Researcher: How does an antibody grip a surface where acidic side chains, arginines and small hydrophobic patches lie close together? That is the problem at this site on immunity protein Imm1, since covering a charge without giving it a partner is costly.

The target sequence is MSDVIFVVETEERALTVYPGEAEAVAYCEGLDVEAAVWLFWASDGSPLQPEFTIPNTRGGFIVGNGTYHLVPAAPDHHAPLSEALDEILRLEPNPFFGSLGDIRTHLRRDAG

The starting Fv is VH: QVQLQESGPGLVKPSETLSLTCTVSGFSVSFANWHWVRQAPGKGLEWLGVIILRVLTKYNTPFTSRLTISVDTSKNQFSLKLSSVTAADTAVYYCARNKGRALDHWGQGTLVTVSS VL: EIVLTQSPDFQSVTPKEKVTITCRASQSVSNHLHWYQQKPDQSPKLLIKHVSTLESGIPSRFSGSGSGTDFTLTINSLEAEDAATYYCQQSGRFPYTFGQGTKLEIK

Modeller: The structures and binding outcomes here are all predictions, with no measured affinities behind them. Numbering runs sequentially along each chain rather than by an antibody scheme, and I call binder residues heavy or light.

Researcher: What does light F94Y, in CDR-L3, do in the first round?

Modeller: Its predicted effect is strongly negative. The phenylalanine rests against target A35 and A36, whereas the tyrosine variant has no reliable pose. Those alanine side chains cannot hydrogen bond, so the added hydroxyl may lose its water without compensation.

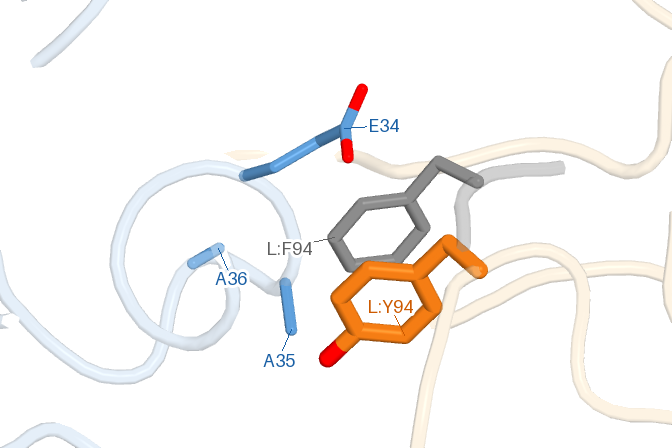
Light F94Y is shown beside target E34, A35 and A36, with the old side chain gray, the new one orange and target residues blue. In every panel, a dashed line is a polar contact in that particular model; some don't hold up in repeat predictions, and the text doesn't count them.

Researcher: And heavy L53N, in CDR-H2?

Modeller: The calculation strongly disfavors it. Leucine lies against target V8 and R13, and with asparagine the binding arrangement becomes uncertain. A polar amide is probably a poor match for valine and the hydrocarbon stretch of arginine.

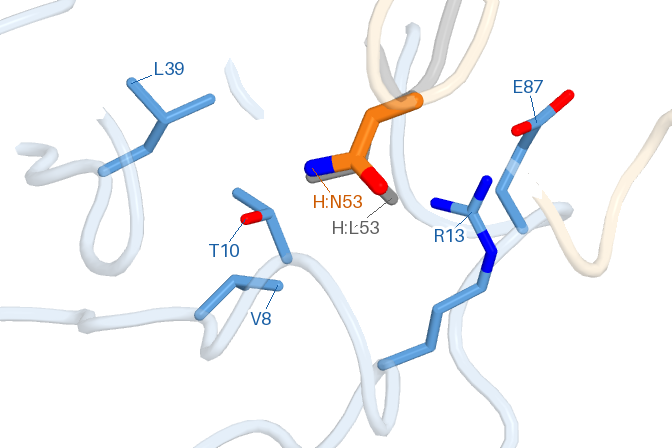
Heavy L53N is overlaid on the earlier pose, near target V8, T10 and R13.

Researcher: What about heavy L53D?

Modeller: It too is strongly disfavored, leaving the starting design as the incumbent. Aspartate could in principle pair with target R13, but no dependable complex emerges. It likely sacrifices the packing against target V8 while bringing negative charge near target E87.

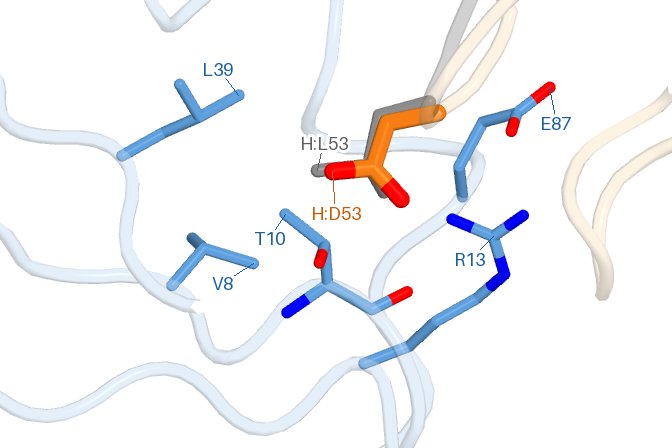
Heavy L53D is overlaid on the earlier pose, near target V8, R13 and E87.

Researcher: How does light R93P fare in CDR-L3?

Modeller: The predicted effect is positive, and this becomes the incumbent. The arginine touches target R58, putting like charges close together. Proline keeps the contact without the charge, and the light S28 backbone gains a hydrogen bond to that same target residue. Relief of repulsion is a plausible reason.

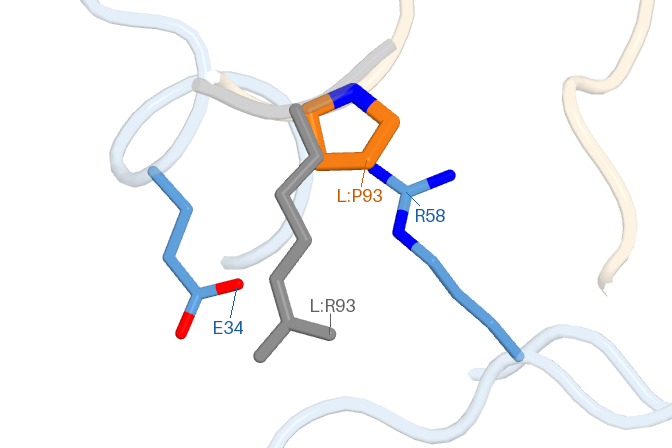
Light R93P is shown with target E34 and R58.

Researcher: With that proline in place, what does light F94A do?

Modeller: It has a large negative predicted effect. The ring that covers target A35 and A36 is gone, and the variant cannot be placed with confidence. Together with the tyrosine result, this suggests that the patch needs a side chain both large and nonpolar.

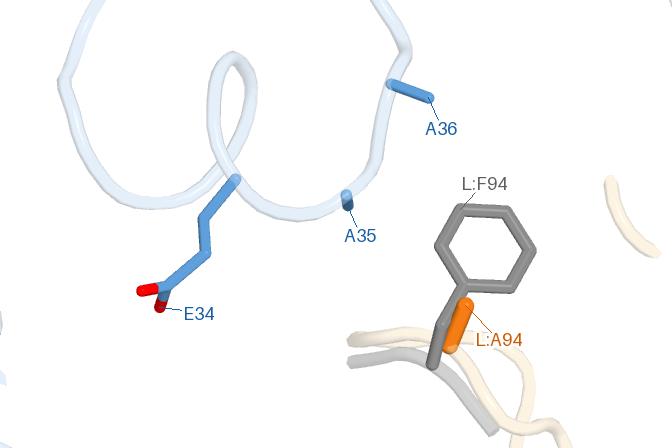
Light F94A appears beside target E34, A35 and A36.

Researcher: How about heavy L53V?

Modeller: Strongly disfavored by the calculation. The incumbent's leucine reaches target V8, T10, R13 and E87, while valine yields no trustworthy pose. Valine is hydrophobic but shorter, and it branches closer to the backbone, so reach and shape seem to matter too.

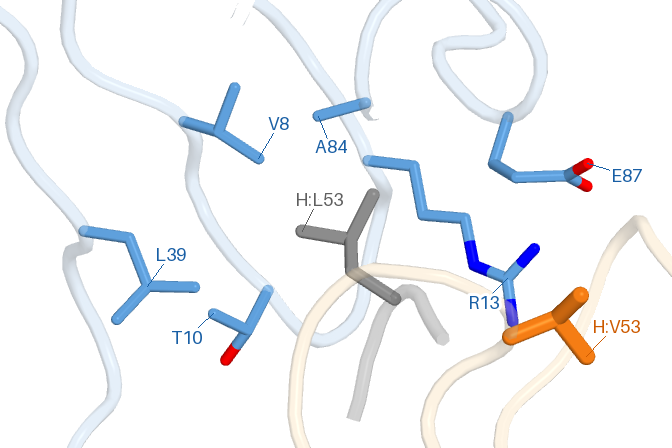
Heavy L53V is drawn among target V8, T10, R13 and E87.

Researcher: What happens with heavy R101V, in CDR-H3?

Modeller: The predicted effect is sharply negative. The arginine's backbone hydrogen bonds to target E11, and the valine variant's placement is unresolved. A backbone bond alone doesn't explain that. However, this arginine forms a salt bridge with target D32 in the starting design, so its charge may suit the acidic neighborhood.

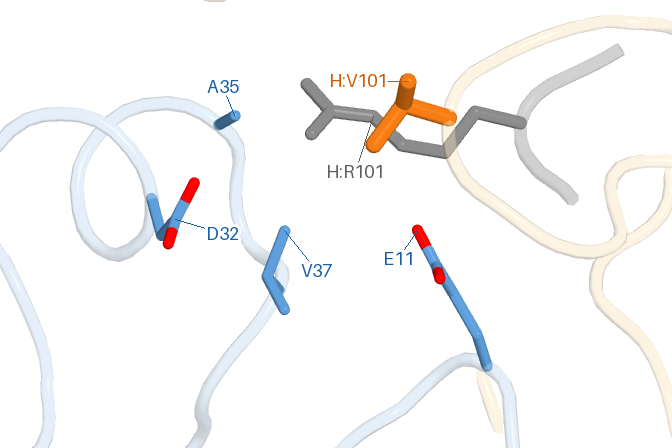
Heavy R101V is shown with target E11, D32, A35 and V37.

Researcher: And next door, heavy G100S?

Modeller: The calculation is essentially neutral, so glycine stays. Either residue bonds to target E11 through its backbone. Elsewhere, heavy L53 trades target V8 and T10 for L39, heavy R101 settles against target E11, and heavy N33 loses its bond to target T10. These shifts may roughly cancel.

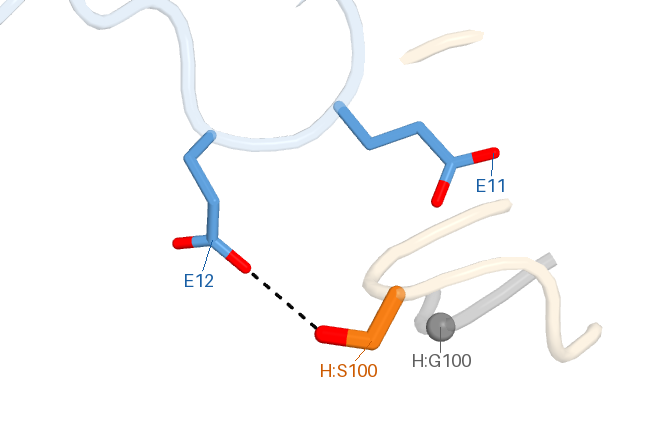
Heavy G100S appears beside target E11 and E12.

Researcher: What does light Q27Y do in CDR-L1?

Modeller: It makes little predicted difference and is not kept. Glutamine only grazes target R58, while tyrosine lies against it. A fuller contact need not bring a net gain.

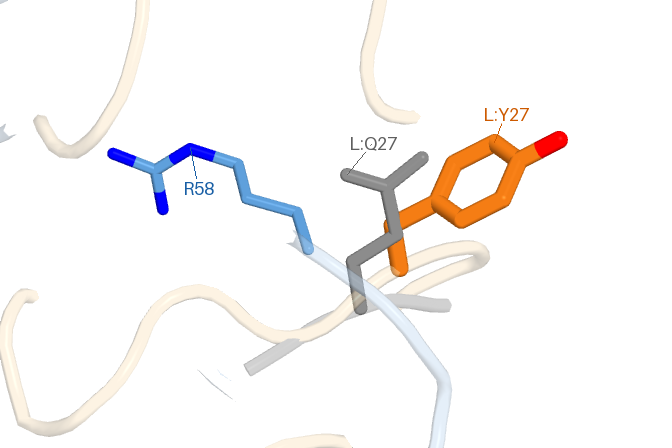
Light Q27Y is drawn with target R58.

Researcher: Back in CDR-H2, what about heavy L56W?

Modeller: That edit is disfavored. Leucine fits against target L39, H77 and H78; tryptophan keeps the first two but exchanges H78 for A36. Heavy V55 also swaps target E83 for H78, and heavy N33 and L53 lose their contacts with target T10. The larger ring may be nudging its neighbors out of place.

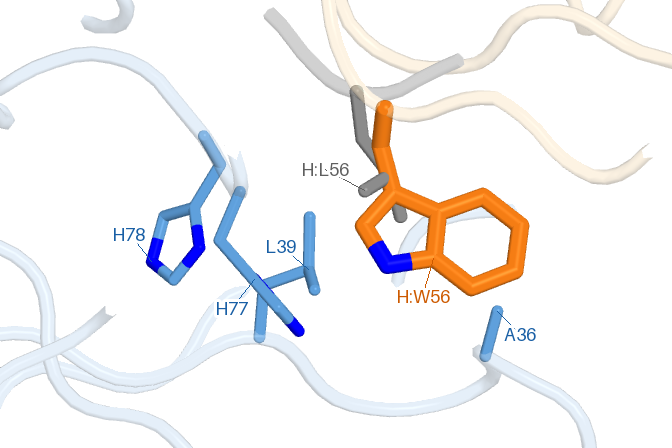
Heavy L56W is shown among target A36, L39, H77 and H78.

Researcher: How does the round with light H32Y, in CDR-L1, turn out?

Modeller: The calculation favors it, and it joins light P93 in the incumbent. Neither histidine nor tyrosine touches the target consistently, and heavy L53 loses its contact with target T10. The contacts don't explain this gain.

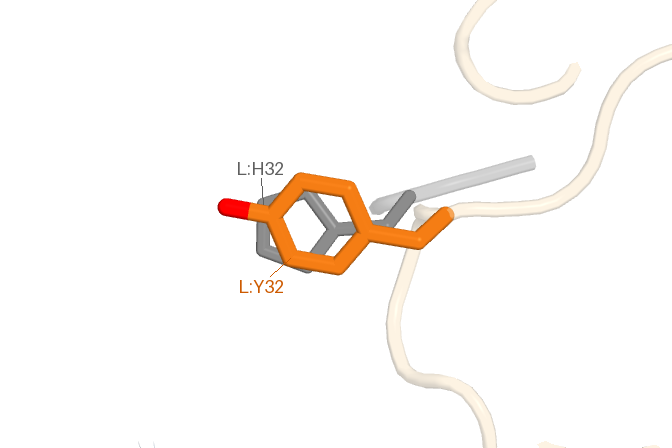
Light H32Y is shown with no target residue close enough to draw.

Researcher: And light G92W, in CDR-L3?

Modeller: Its predicted effect is negative. Glycine just brushes target A35 and R58, whereas tryptophan presses against target L31 and R58 and hydrogen bonds to the latter through its backbone. The added contacts don't account for the decline; perhaps the loop needs glycine's small size or flexibility.

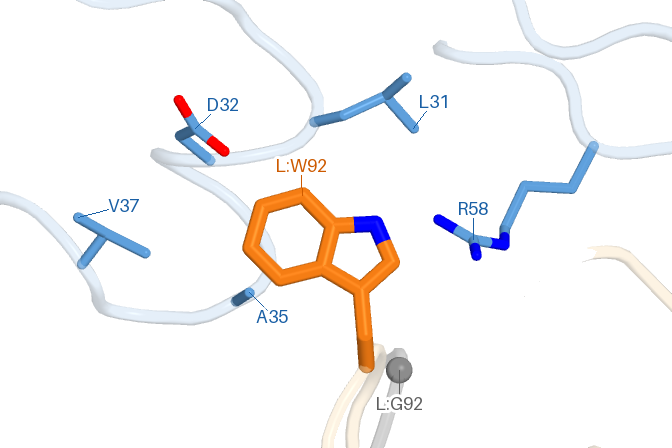
Light G92W appears with target L31, A35 and R58.

Researcher: What of heavy A32Y, in CDR-H1?

Modeller: The calculation disfavors it by a wide margin. The backbone bond to target R13 survives, and tyrosine adds packing and a backbone-to-backbone bond with target E11. But heavy N33 loses its hydrogen bond to target R13, so the ring may disturb a polar arrangement worth more than it adds.

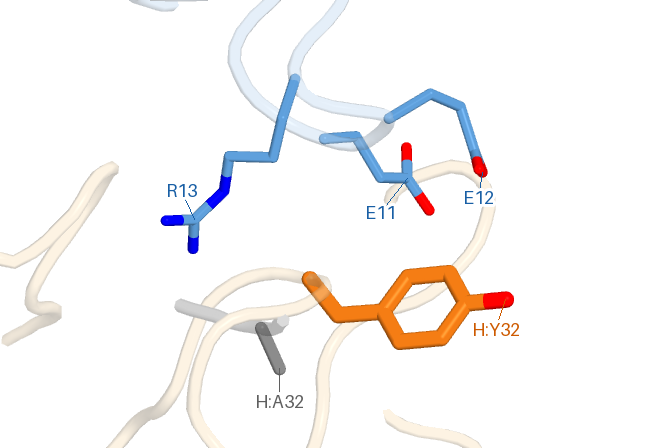
Heavy A32Y is drawn beside target E11, E12 and R13.

Researcher: What does the reversal, light P93R, do in this background?

Modeller: The predicted effect is strongly negative, so proline stays. Where proline simply rests on target R58, arginine gains a salt bridge to target E34 but restores the like-charge pairing. Light S28 loses its backbone bond with target G59, and light T69 and F94 lose touch with target G60 and A35, respectively. Extra packing by heavy L53 and R101 apparently cannot compensate.

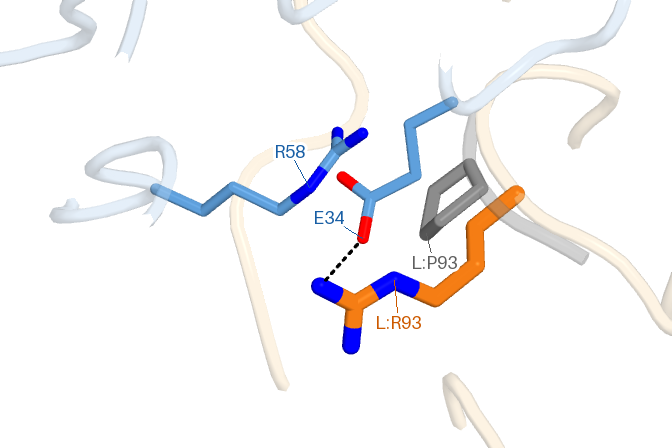
Light P93R is shown with target E34 and R58.

Researcher: And heavy F31E, in CDR-H1?

Modeller: It is strongly favored and becomes the incumbent. Phenylalanine leans on target L89, while glutamate only skims target R13 and L89. It may be better solvated than the ring, or feel a longer-range attraction to the arginine, but no salt bridge appears and the contacts leave the gain unexplained.

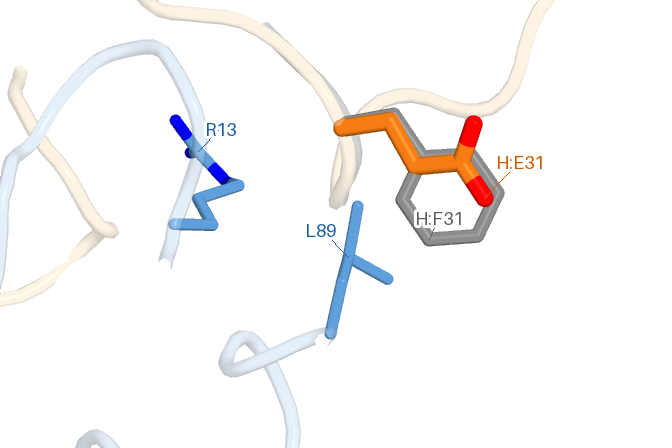
Heavy F31E appears beside target R13 and L89.

Researcher: Which design comes out best overall?

Modeller: The one carrying light R93P, light H32Y and heavy F31E. The calculation favors it greatly over the start, and its interface is confidently predicted.

Its sequence is VH: QVQLQESGPGLVKPSETLSLTCTVSGFSVSEANWHWVRQAPGKGLEWLGVIILRVLTKYNTPFTSRLTISVDTSKNQFSLKLSSVTAADTAVYYCARNKGRALDHWGQGTLVTVSS VL: EIVLTQSPDFQSVTPKEKVTITCRASQSVSNYLHWYQQKPDQSPKLLIKHVSTLESGIPSRFSGSGSGTDFTLTINSLEAEDAATYYCQQSGPFPYTFGQGTKLEIK

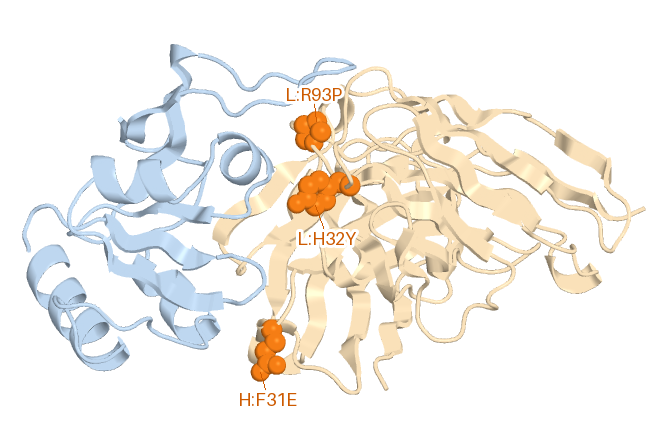
The final complex shows the target in pale blue and the binder in pale orange, with side chains that differ from the start as orange spheres.

Researcher: So what does this target want from a binder?

Modeller: The predictions favor closely fitted nonpolar side chains: leucine at heavy 53 against target V8, R13, A84 and E87, leucine at heavy 56 against target L39, H77 and H78, and phenylalanine at light 94 over target A35 and A36. Heavy I52 and V55 add packing, and heavy R54 forms a salt bridge with target E87, though no edit tests those three.

Around them, heavy S30, A32 and N33 hydrogen bond to target R13, and heavy G100 to target E11. The calculation prefers small residues at heavy 32 and light 92, and tolerates serine at heavy 100. It favors uncharged proline at light 93 beside target R58 and, for less clear reasons, glutamate at heavy 31, arginine at heavy 101 and tyrosine at light 32.

The predictions argue against shortening heavy 53 or making it polar, removing or hydroxylating the ring at light 94, and placing arginine at light 93. They also disfavor bulky aromatics at heavy 32, heavy 56 and light 92, even when those rings make new contacts.